# Nanobody designs against a Planctomycetaceae PQQ enzyme repeat protein

The target was a PQQ enzyme repeat protein from Planctomycetaceae, possibly a single domain of it.

Target sequence: MSGGFLDDNAFSDQRPRRADSYQITDLLFLGFNSRVLAMDRDTGALIWSWKAPKGRSSYVAVLVDDEQLFVSIDGYTYCLDPFSGDQLWFNGLKGFGYGLPTLATAEQHTNSAGAAEMRAREQRRRNNSAQ

Starting nanobody, numbered sequentially along the chain: QVQLQESGGGLVQAGGSLRLSCAASGHTDNLFTVGWFRQAPGKEREFVGAIVLVRDSTSYADSVKDRFTISRDNAKNTVYLEMNNLKPEDTAVYYCAAAEKLSRYLYPPEKYDYWGQGTQVTVSS

Predicted complex (target, then binder):
């Protein structure tokens, strides 16, 4: 096995200044009627729409964290690319039934300045998840 | 179902200016991004800059920042690359590319769905 097979960081080292398309905070995500939509939060322009291949529900739960978009619908779970709407994975959760989910993730904590921000971010997530 | 055609390449003296055009035809209503790339002989294709059409926001590689400007004429479905203060190291085949999906980053060429045939730019000293 060549050592090059496990080294795929080349593009992260070549990022030009001003080469970002959008920041994740420029997007608004909507989940409803078996769909997830992404919109430009400043203009309302539709960026993409995605219809769930499995699951039919007026209620679609979404959670965006660390540039991943998690979707729960009708007992099914998906992960989408928040910028393109491409489906990255699917889990049908066979045997767990259906119901209204609570979605949550966790965050990392690193130093005193970063520690304060991470604690504040965790509190916002808990408030969003406690509905 | 989108065709891209570059034009405006040629030979120019160092310090000079040149404007490239990228004309798009076909089903262009779904395009989100137009990028410019270049490739010198024996080198990999290099990101030059891009415009995100929904915002008219532009981004540039560090090597061309402040010398190159991307703009568009929506009525003509055309994106321009205005190149000023050209240097011999800017010599390359220039390609325009278009993407139908928004991506996190503009520089990876694999995120672009359509490519033009390229136009040669040669900067003599």
């Amino acid at each position: 096995m060549s050592g090059g097979f496990l080294d795929d960081n080349a593009f992260s080292d070549q990022r030009p200044r001003r080469a970002d398309s959008y920041q994740i905070t420029d997007l608004l995500f909507l989940g409803f009627n078996s769909r997830v939509l992404a919109m430009d939060r400043d203009t309302g322009a539709l960026i993409w729409s995605w219809k769930a291949p499995k699951g039919r529900s007026s209620y679609v739960a979404v959670l965006v964290d660390d540039e991943q978009l998690f979707v729960s619908i009708d007992g099914y779970t998906y992960c989408l690319d928040p910028f393109s709407g491409d489906q990255l994975w699917f889990n049908g959760l066979k045997g767990f039934g259906y119901g209204l989910p609570t979605l949550a993730t966790a965050e990392q904590h690193t130093n005193s300045a970063g520690a304060a921000e991470m604690r504040a971010r965790e509190q916002r997530r808990r408030n969003n998840s406690a509905q | 179902q989108v065709q891209l055609q570059e034009s405006g390449g040629g030979l120019v003296q160092a310090g000079g200016s040149l404007r490239l055009s990228c004309a798009a035809s076909g089903h262009t209503d779904n395009l989100f991004t137009v990028g410019w790339f270049r490739q010198a002989p024996g080198k990999e294709r290099e990101f030059v800059g891009a415009i995100v059409l929904v915002r008219d926001s532009t981004s540039y590689a560090d090597s061309v920042k402040d010398r190159f400007t991307i703009s568009r004429d929506n009525a003509k479905n055309t994106v321009y690359l205005e190149m000023n203060n050209l240097k011999p190291e800017d010599t390359a085949v220039y390609y325009c590319a278009a993407a139908e999906k928004l991506s996190r980053y503009l520089y990876p060429p694999e995120k672009y769905d359509y490519w033009g045939q390229g136009t040669q730019v040669t900067v003599s000293s």

All structures and effects on binding described here were computed, and none was measured.

## 1. Val52→His and Val54→Tyr

Val52→His and Val54→Tyr, both in the binder's CDR2, were predicted to impair binding severely relative to the starting design, which remained the incumbent. Val52 had rested against target Ser21 and Val54 against target Tyr22. The edited binder could not be placed reliably, so its contacts were unknown. Rings in place of these compact side chains may have crowded the target loop.

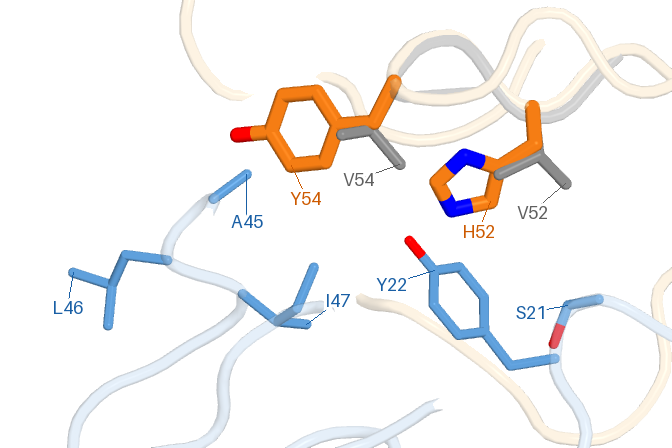
Val52→His and Val54→Tyr near target Ser21 and Tyr22, with old side chains in gray, new ones in orange and target residues in blue. The close-ups each come from a single predicted structure, whose polar contacts are dashed; the text goes by what most predictions agree on, which may be fewer bonds.

## 2. Ser59→Ala and Arg104→Pro

With Ser59→Ala in CDR2 and Arg104→Pro in CDR3, predicted affinity decreased sharply. Ser59 had hydrogen-bonded to the backbone of target Arg18. Arg104 had formed salt bridges with target Asp20 and Glu67, and backbone hydrogen bonds with target Ser21. No dependable complex emerged, but alanine lacks a hydroxyl, and proline lacks both a charge and a backbone NH, so either edit could have removed polar contacts.

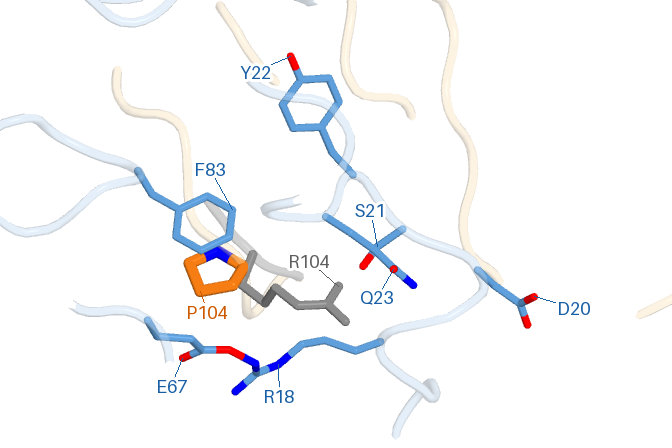
Arg104→Pro beside target Asp20, Ser21, Glu67 and Phe83.

## 3. Phe32→Leu and Ser59→Asp

The design carrying Phe32→Leu in CDR1 and Ser59→Asp in CDR2 outperformed the incumbent in silico and replaced it. Leu32 only grazed target Ile47, against which Phe32 had packed. Asp59 lay lightly against target Ser21, without the serine's contacts to Arg18 and Ala19.

The binder also repositioned. Its Val52 moved from target Ser21 to Tyr22, and its Val54 settled against target Asp40 and Ile47. In CDR3, Ser103 lost its hydrogen bond to target Ser21 and Arg104 its salt bridge to target Asp20. Since both edited residues made less contact than before, the gain may have come from the new seating of CDR2.

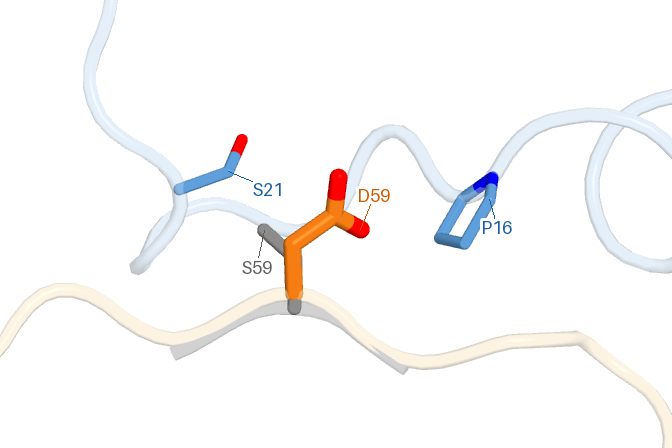
Ser59→Asp near target Pro16 and Ser21.

## 4. Arg55→Tyr and Arg104→Phe

Arg55→Tyr in CDR2, together with Arg104→Phe in CDR3, was expected to reduce affinity greatly. Arg55 had formed salt bridges with an acidic cluster on the target, comprising Asp26, Asp40 and Asp42, while Arg104 had paired with target Glu67. The design's binding mode was unresolved. Neutral aromatic rings cannot form such ion pairs, a likely reason for the decline.

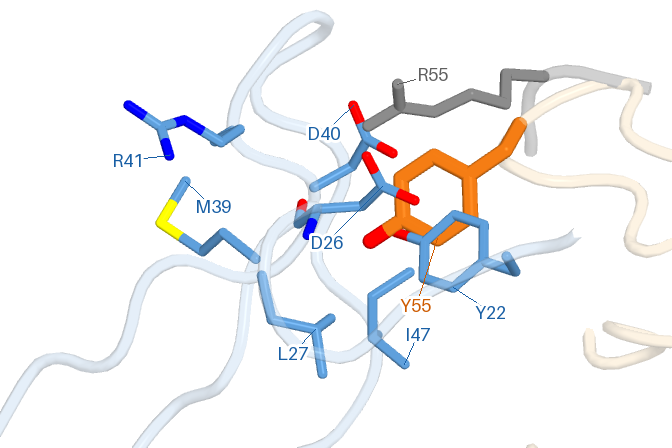
Arg55→Tyr among target Tyr22, Asp26, Leu27 and Asp40.

## 5. Leu102→Tyr and Ser103→Tyr

The adjacent CDR3 edits Leu102→Tyr and Ser103→Tyr underperformed the incumbent in silico by a wide margin. Leu102 had occupied a hydrophobic patch formed by target Tyr22, Leu27, Ile47 and Phe83, whereas Ser103 only brushed Phe83. No reliable placement was found. A longer, hydroxyl-tipped ring may have fitted the patch poorly, although added bulk at 103 could also have contributed.

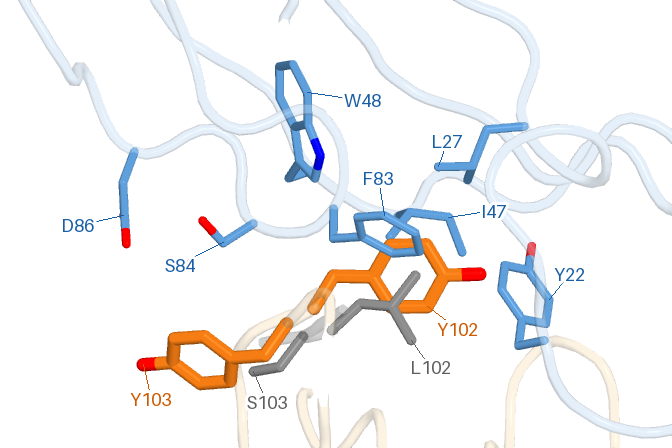
Leu102→Tyr and Ser103→Tyr near target Tyr22, Leu27, Ile47 and Phe83.

## 6. Asp59→Phe and Leu102→Ala

A large decrease in predicted affinity followed Asp59→Phe and Leu102→Ala, and the binder's position became uncertain. Alanine is probably too short to cover the target's hydrophobic patch as Leu102 had. Phenylalanine also put a large nonpolar group where Asp59 had just reached target Ser21, and the two effects could not be separated.

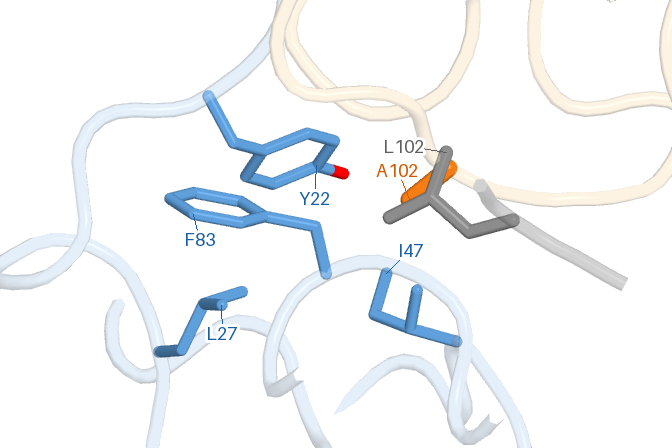
Leu102→Ala facing target Tyr22, Leu27, Ile47 and Phe83.

## 7. Val52→Thr and Leu102→Gln

Val52→Thr and Leu102→Gln were predicted to impair binding markedly. Both original residues had packed against target Tyr22, with Leu102 also covering the rest of the hydrophobic patch. The design yielded no trustworthy complex. These edits roughly preserved size while adding polarity, which suggested a cost for burying polar groups against this surface.

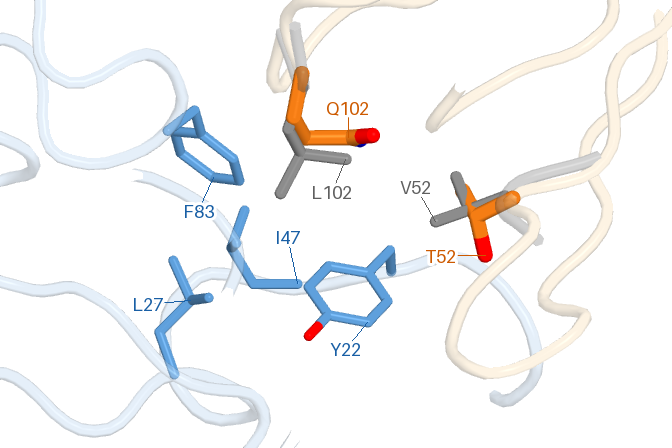
Val52→Thr and Leu102→Gln near target Tyr22, Leu27, Ile47 and Phe83.

## 8. Arg55→Lys and Ser57→Asn

The CDR2 edits Arg55→Lys and Ser57→Asn were expected to enhance affinity, and this design became the incumbent, retaining Leu32 and Asp59. In a shifted pose, Lys55 kept the salt bridges to target Asp26, Asp40 and Asp42. It still packed on target Tyr22 and Asp26, and now lay against Asp40 and Thr43 in place of Asp42. Asn57 preserved the serine's hydrogen bond to the target Asp20 backbone and its contact with Tyr22, and added packing on Ser21.

Both edits thus conserved the existing chemistry. The slimmer lysine or the slightly longer asparagine may have given a closer fit, but neither was tested alone.

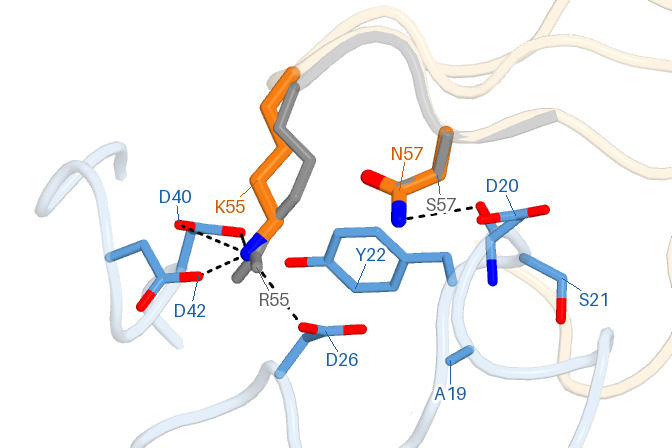
Arg55→Lys and Ser57→Asn with target Asp20, Ser21, Tyr22, Asp26, Asp40 and Asp42.

## 9. Asn57→Gln and Lys101→Arg

Predicted affinity fell steeply with Asn57→Gln in CDR2 and Lys101→Arg in CDR3. The binder shifted, and Gln57 kept the hydrogen bond to target Asp20 but lost contact with Ser21. Arg101 retained the salt bridge to target Asp86, exchanging the lysine's packing on Ser84 and Asp86 for a hydrogen bond to Ser84. The larger side chains may have fitted less snugly, though such modest changes did not fully explain the size of the decline.

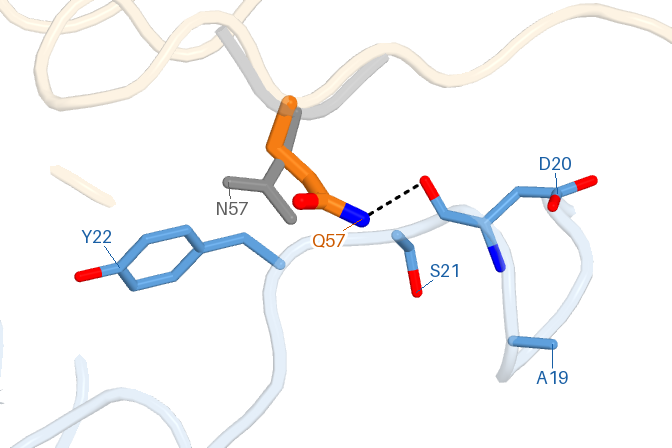
Asn57→Gln alongside target Asp20, Ser21 and Tyr22.

## 10. Lys55→Leu and Thr58→Ile

The design with Lys55→Leu and Thr58→Ile in CDR2 strongly underperformed the incumbent in silico. Leu55 packed on target Tyr22, Leu27, Asp40 and Ile47 but could form no salt bridges. Ile58 touched target Pro16 and lacked the backbone hydrogen bonds that Thr58 had made with target Asp20 and Ser21. As the binder moved, its Asn57 lost its hold on those same residues, and its Val54 left target Asp40. The new hydrophobic contacts apparently did not compensate for the lost polar ones.

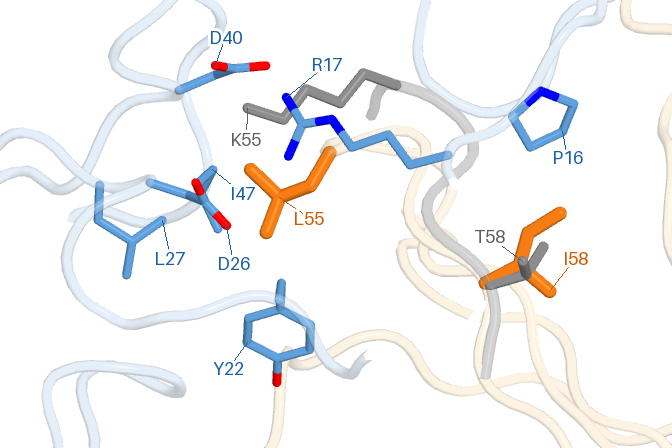
Lys55→Leu and Thr58→Ile with target Pro16, Tyr22, Asp26, Leu27, Asp40 and Ile47.

## 11. Val52→Ile and Ser103→His

Val52→Ile and Ser103→His were expected to reduce affinity. Ile52 packed on target Tyr22 as valine had, and His103 was as marginal to target Phe83 as serine. The pose nevertheless changed, and binder Lys55 stopped packing on target Asp26. The extra bulk gained no new partners and may have nudged CDR2 out of position.

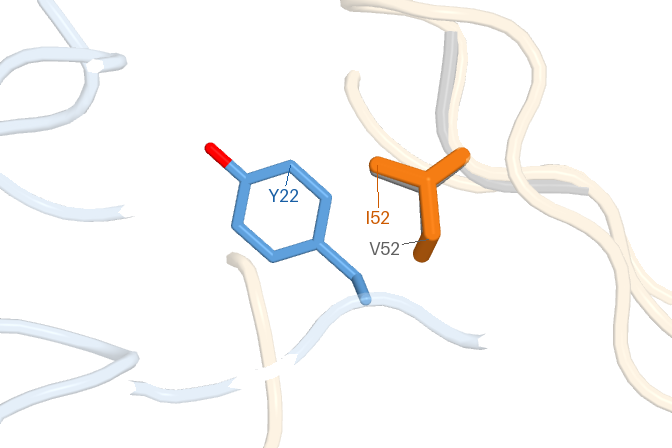
Val52→Ile next to target Tyr22.

## 12. Val52→Pro and Asn57→Arg

Introducing Val52→Pro and Asn57→Arg caused a major drop in predicted affinity. Both original residues had contacted target Tyr22, and Asn57 had also bonded to the Asp20 backbone. The new arrangement could not be determined. Proline may have distorted CDR2, and arginine may have been too long for the site that asparagine occupied.

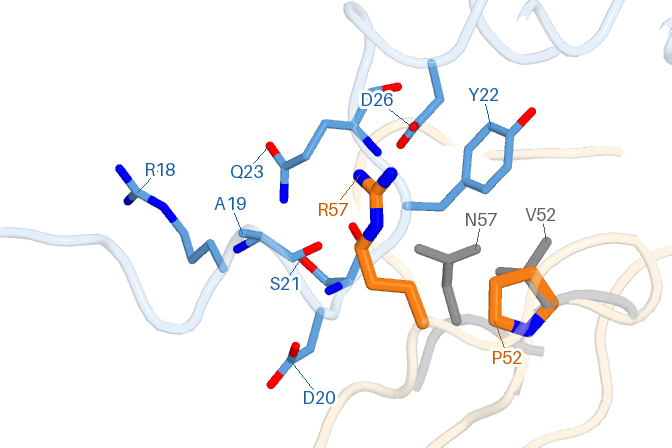
Val52→Pro and Asn57→Arg near target Asp20, Ser21 and Tyr22.

## 13. Lys55→Gly and Thr58→Asn

Lys55→Gly with Thr58→Asn was predicted to impair binding heavily, and no credible complex was obtained. Glycine removed the side chain that had engaged the target's acidic cluster, and it may have made CDR2 more flexible. Thr58 had bonded to target Asp20 and Ser21 through its backbone, so the effect of asparagine there was less clear.

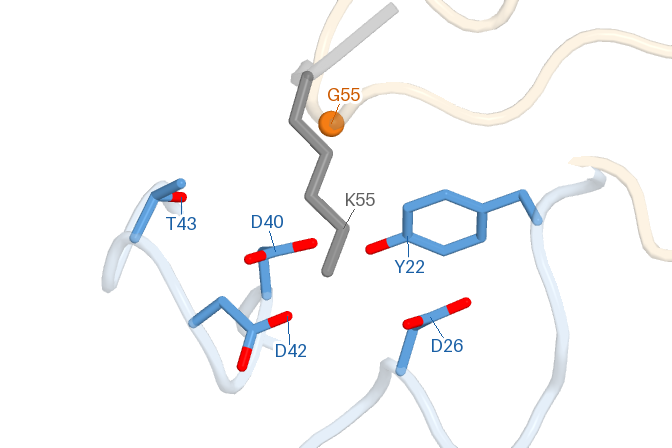
Lys55→Gly opposite target Tyr22, Asp26, Asp40, Asp42 and Thr43.

## 14. Lys55→Arg and Glu110→Lys

The reversion Lys55→Arg, combined with Glu110→Lys in CDR3, underperformed the incumbent in silico. In an altered pose, Arg55 maintained the salt bridges to the acidic cluster and packed on target Asp42, but no longer on Tyr22 or Asp26. Binder position 110 made no consistent target contact with either residue. The result was compatible with lysine fitting better at 55, although an indirect effect of the charge reversal at 110 could not be excluded.

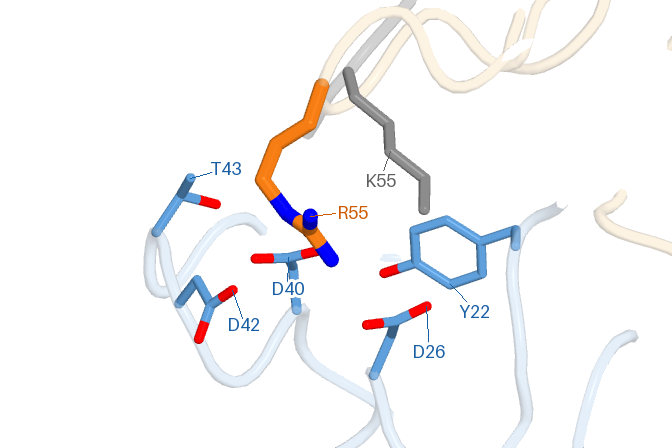
Lys55→Arg with target Tyr22, Asp26, Asp40, Asp42 and Thr43.

## 15. Leu32→Phe and Asn57→Tyr

Leu32→Phe and Asn57→Tyr were expected to reduce affinity substantially. Phe32 again packed on target Ile47, while Tyr57 held on to target Asp20 and Ser21 but lost Tyr22. Some starting contacts returned as the binder moved, with its Ser103 and Arg104 hydrogen-bonding to target Ser21 and Arg104 pairing with target Asp20. However, binder Val54 left target Asp40, and Lys55 lost both its packing and its salt bridge with target Asp26. This trade suggested that the seating of CDR2 mattered more than those CDR3 bonds.

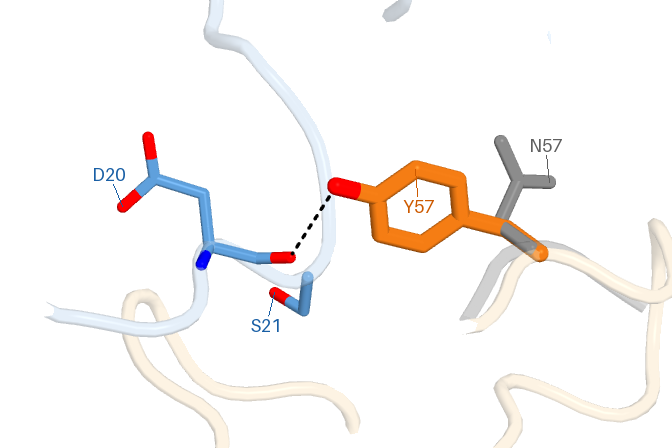
Asn57→Tyr beside target Asp20 and Ser21.

## 16. Leu32→Trp and Val52→Tyr

Predicted affinity decreased greatly with Leu32→Trp and Val52→Tyr. Trp32 packed on target Ile47, which leucine had scarcely reached, and Tyr52 stayed against target Tyr22. The binder shifted, and its Asn57 lost contact with target Ser21. The large rings may have displaced CDR2, although the contacts alone accounted for little of the decline.

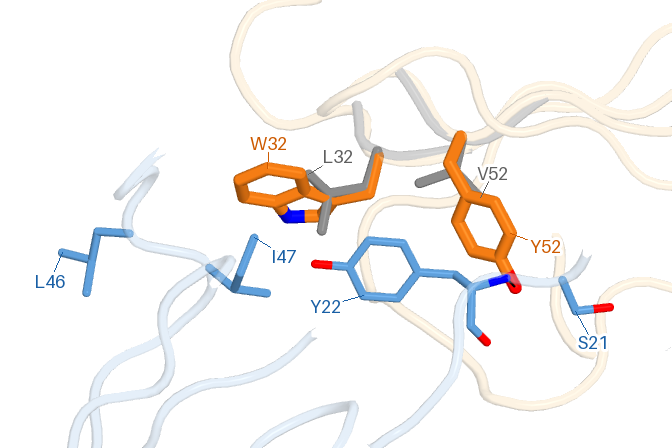
Leu32→Trp and Val52→Tyr near target Ser21, Tyr22 and Ile47.

## 17. Thr58→Met and Arg104→Tyr

Thr58→Met and Arg104→Tyr were predicted to impair binding considerably. Met58 only skimmed target Asp20 and Ser21, without the backbone hydrogen bonds of Thr58. Tyr104 still packed on target Glu67 and Phe83 but could not form the salt bridge. In the shifted complex, binder Val54 gained contact with target Tyr22, while Lys55 stopped packing on target Asp26. The missing hydrogen bonds and ion pair were the likeliest causes.

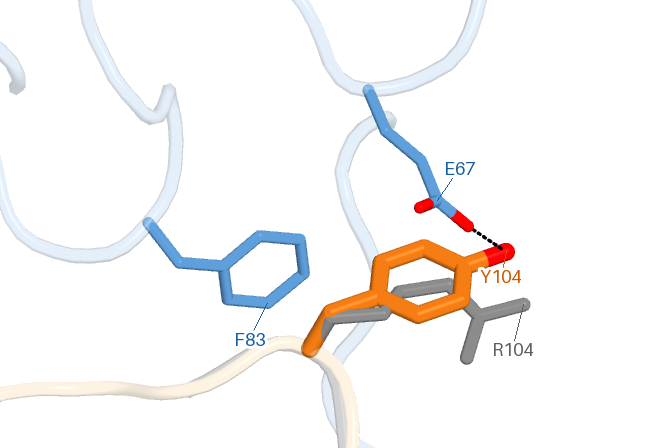
Arg104→Tyr against target Glu67 and Phe83.

## Final design and target preferences

Design 8 was the best overall, carrying Phe32→Leu, Arg55→Lys, Ser57→Asn and Ser59→Asp. It far outperformed the starting nanobody in silico, although its interface was modelled with only moderate confidence.

Final sequence: QVQLQESGGGLVQAGGSLRLSCAASGHTDNLLTVGWFRQAPGKEREFVGAIVLVKDNTDYADSVKDRFTISRDNAKNTVYLEMNNLKPEDTAVYYCAAAEKLSRYLYPPEKYDYWGQGTQVTVSS

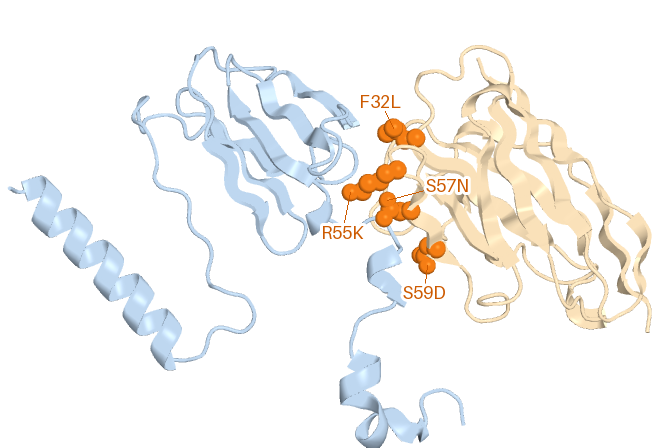
The final complex, with the target in pale blue, the binder in pale orange and side chains that differ from the start as orange spheres.

Because every design combined two edits, preferences at individual positions were inferred. The predictions favored positive charges facing the target's acidic residues: binder Lys55 at Asp26, Asp40 and Asp42, Lys101 at Asp86, and Arg104 at Glu67. They also favored medium or small aliphatic side chains for packing, with binder Leu102 on the patch of target Tyr22, Leu27, Ile47 and Phe83, Val52 on Tyr22, and Val54 against Asp40 and Ile47. Along the target's Asp20–Tyr22 stretch, compact polar residues were preferred, with binder Asn57 and Thr58 supplying hydrogen bonds and Asp59 resting on Ser21.

The predictions disfavored designs with neutral residues at binder positions 55 or 104, or with a smaller, polar or aromatic replacement for Leu102. The same applied to replacing Val52 or Thr58, and to enlarging Leu32, Val54, Asn57 or Ser103, where added bulk may have disturbed the fit of the binder's loops against the target.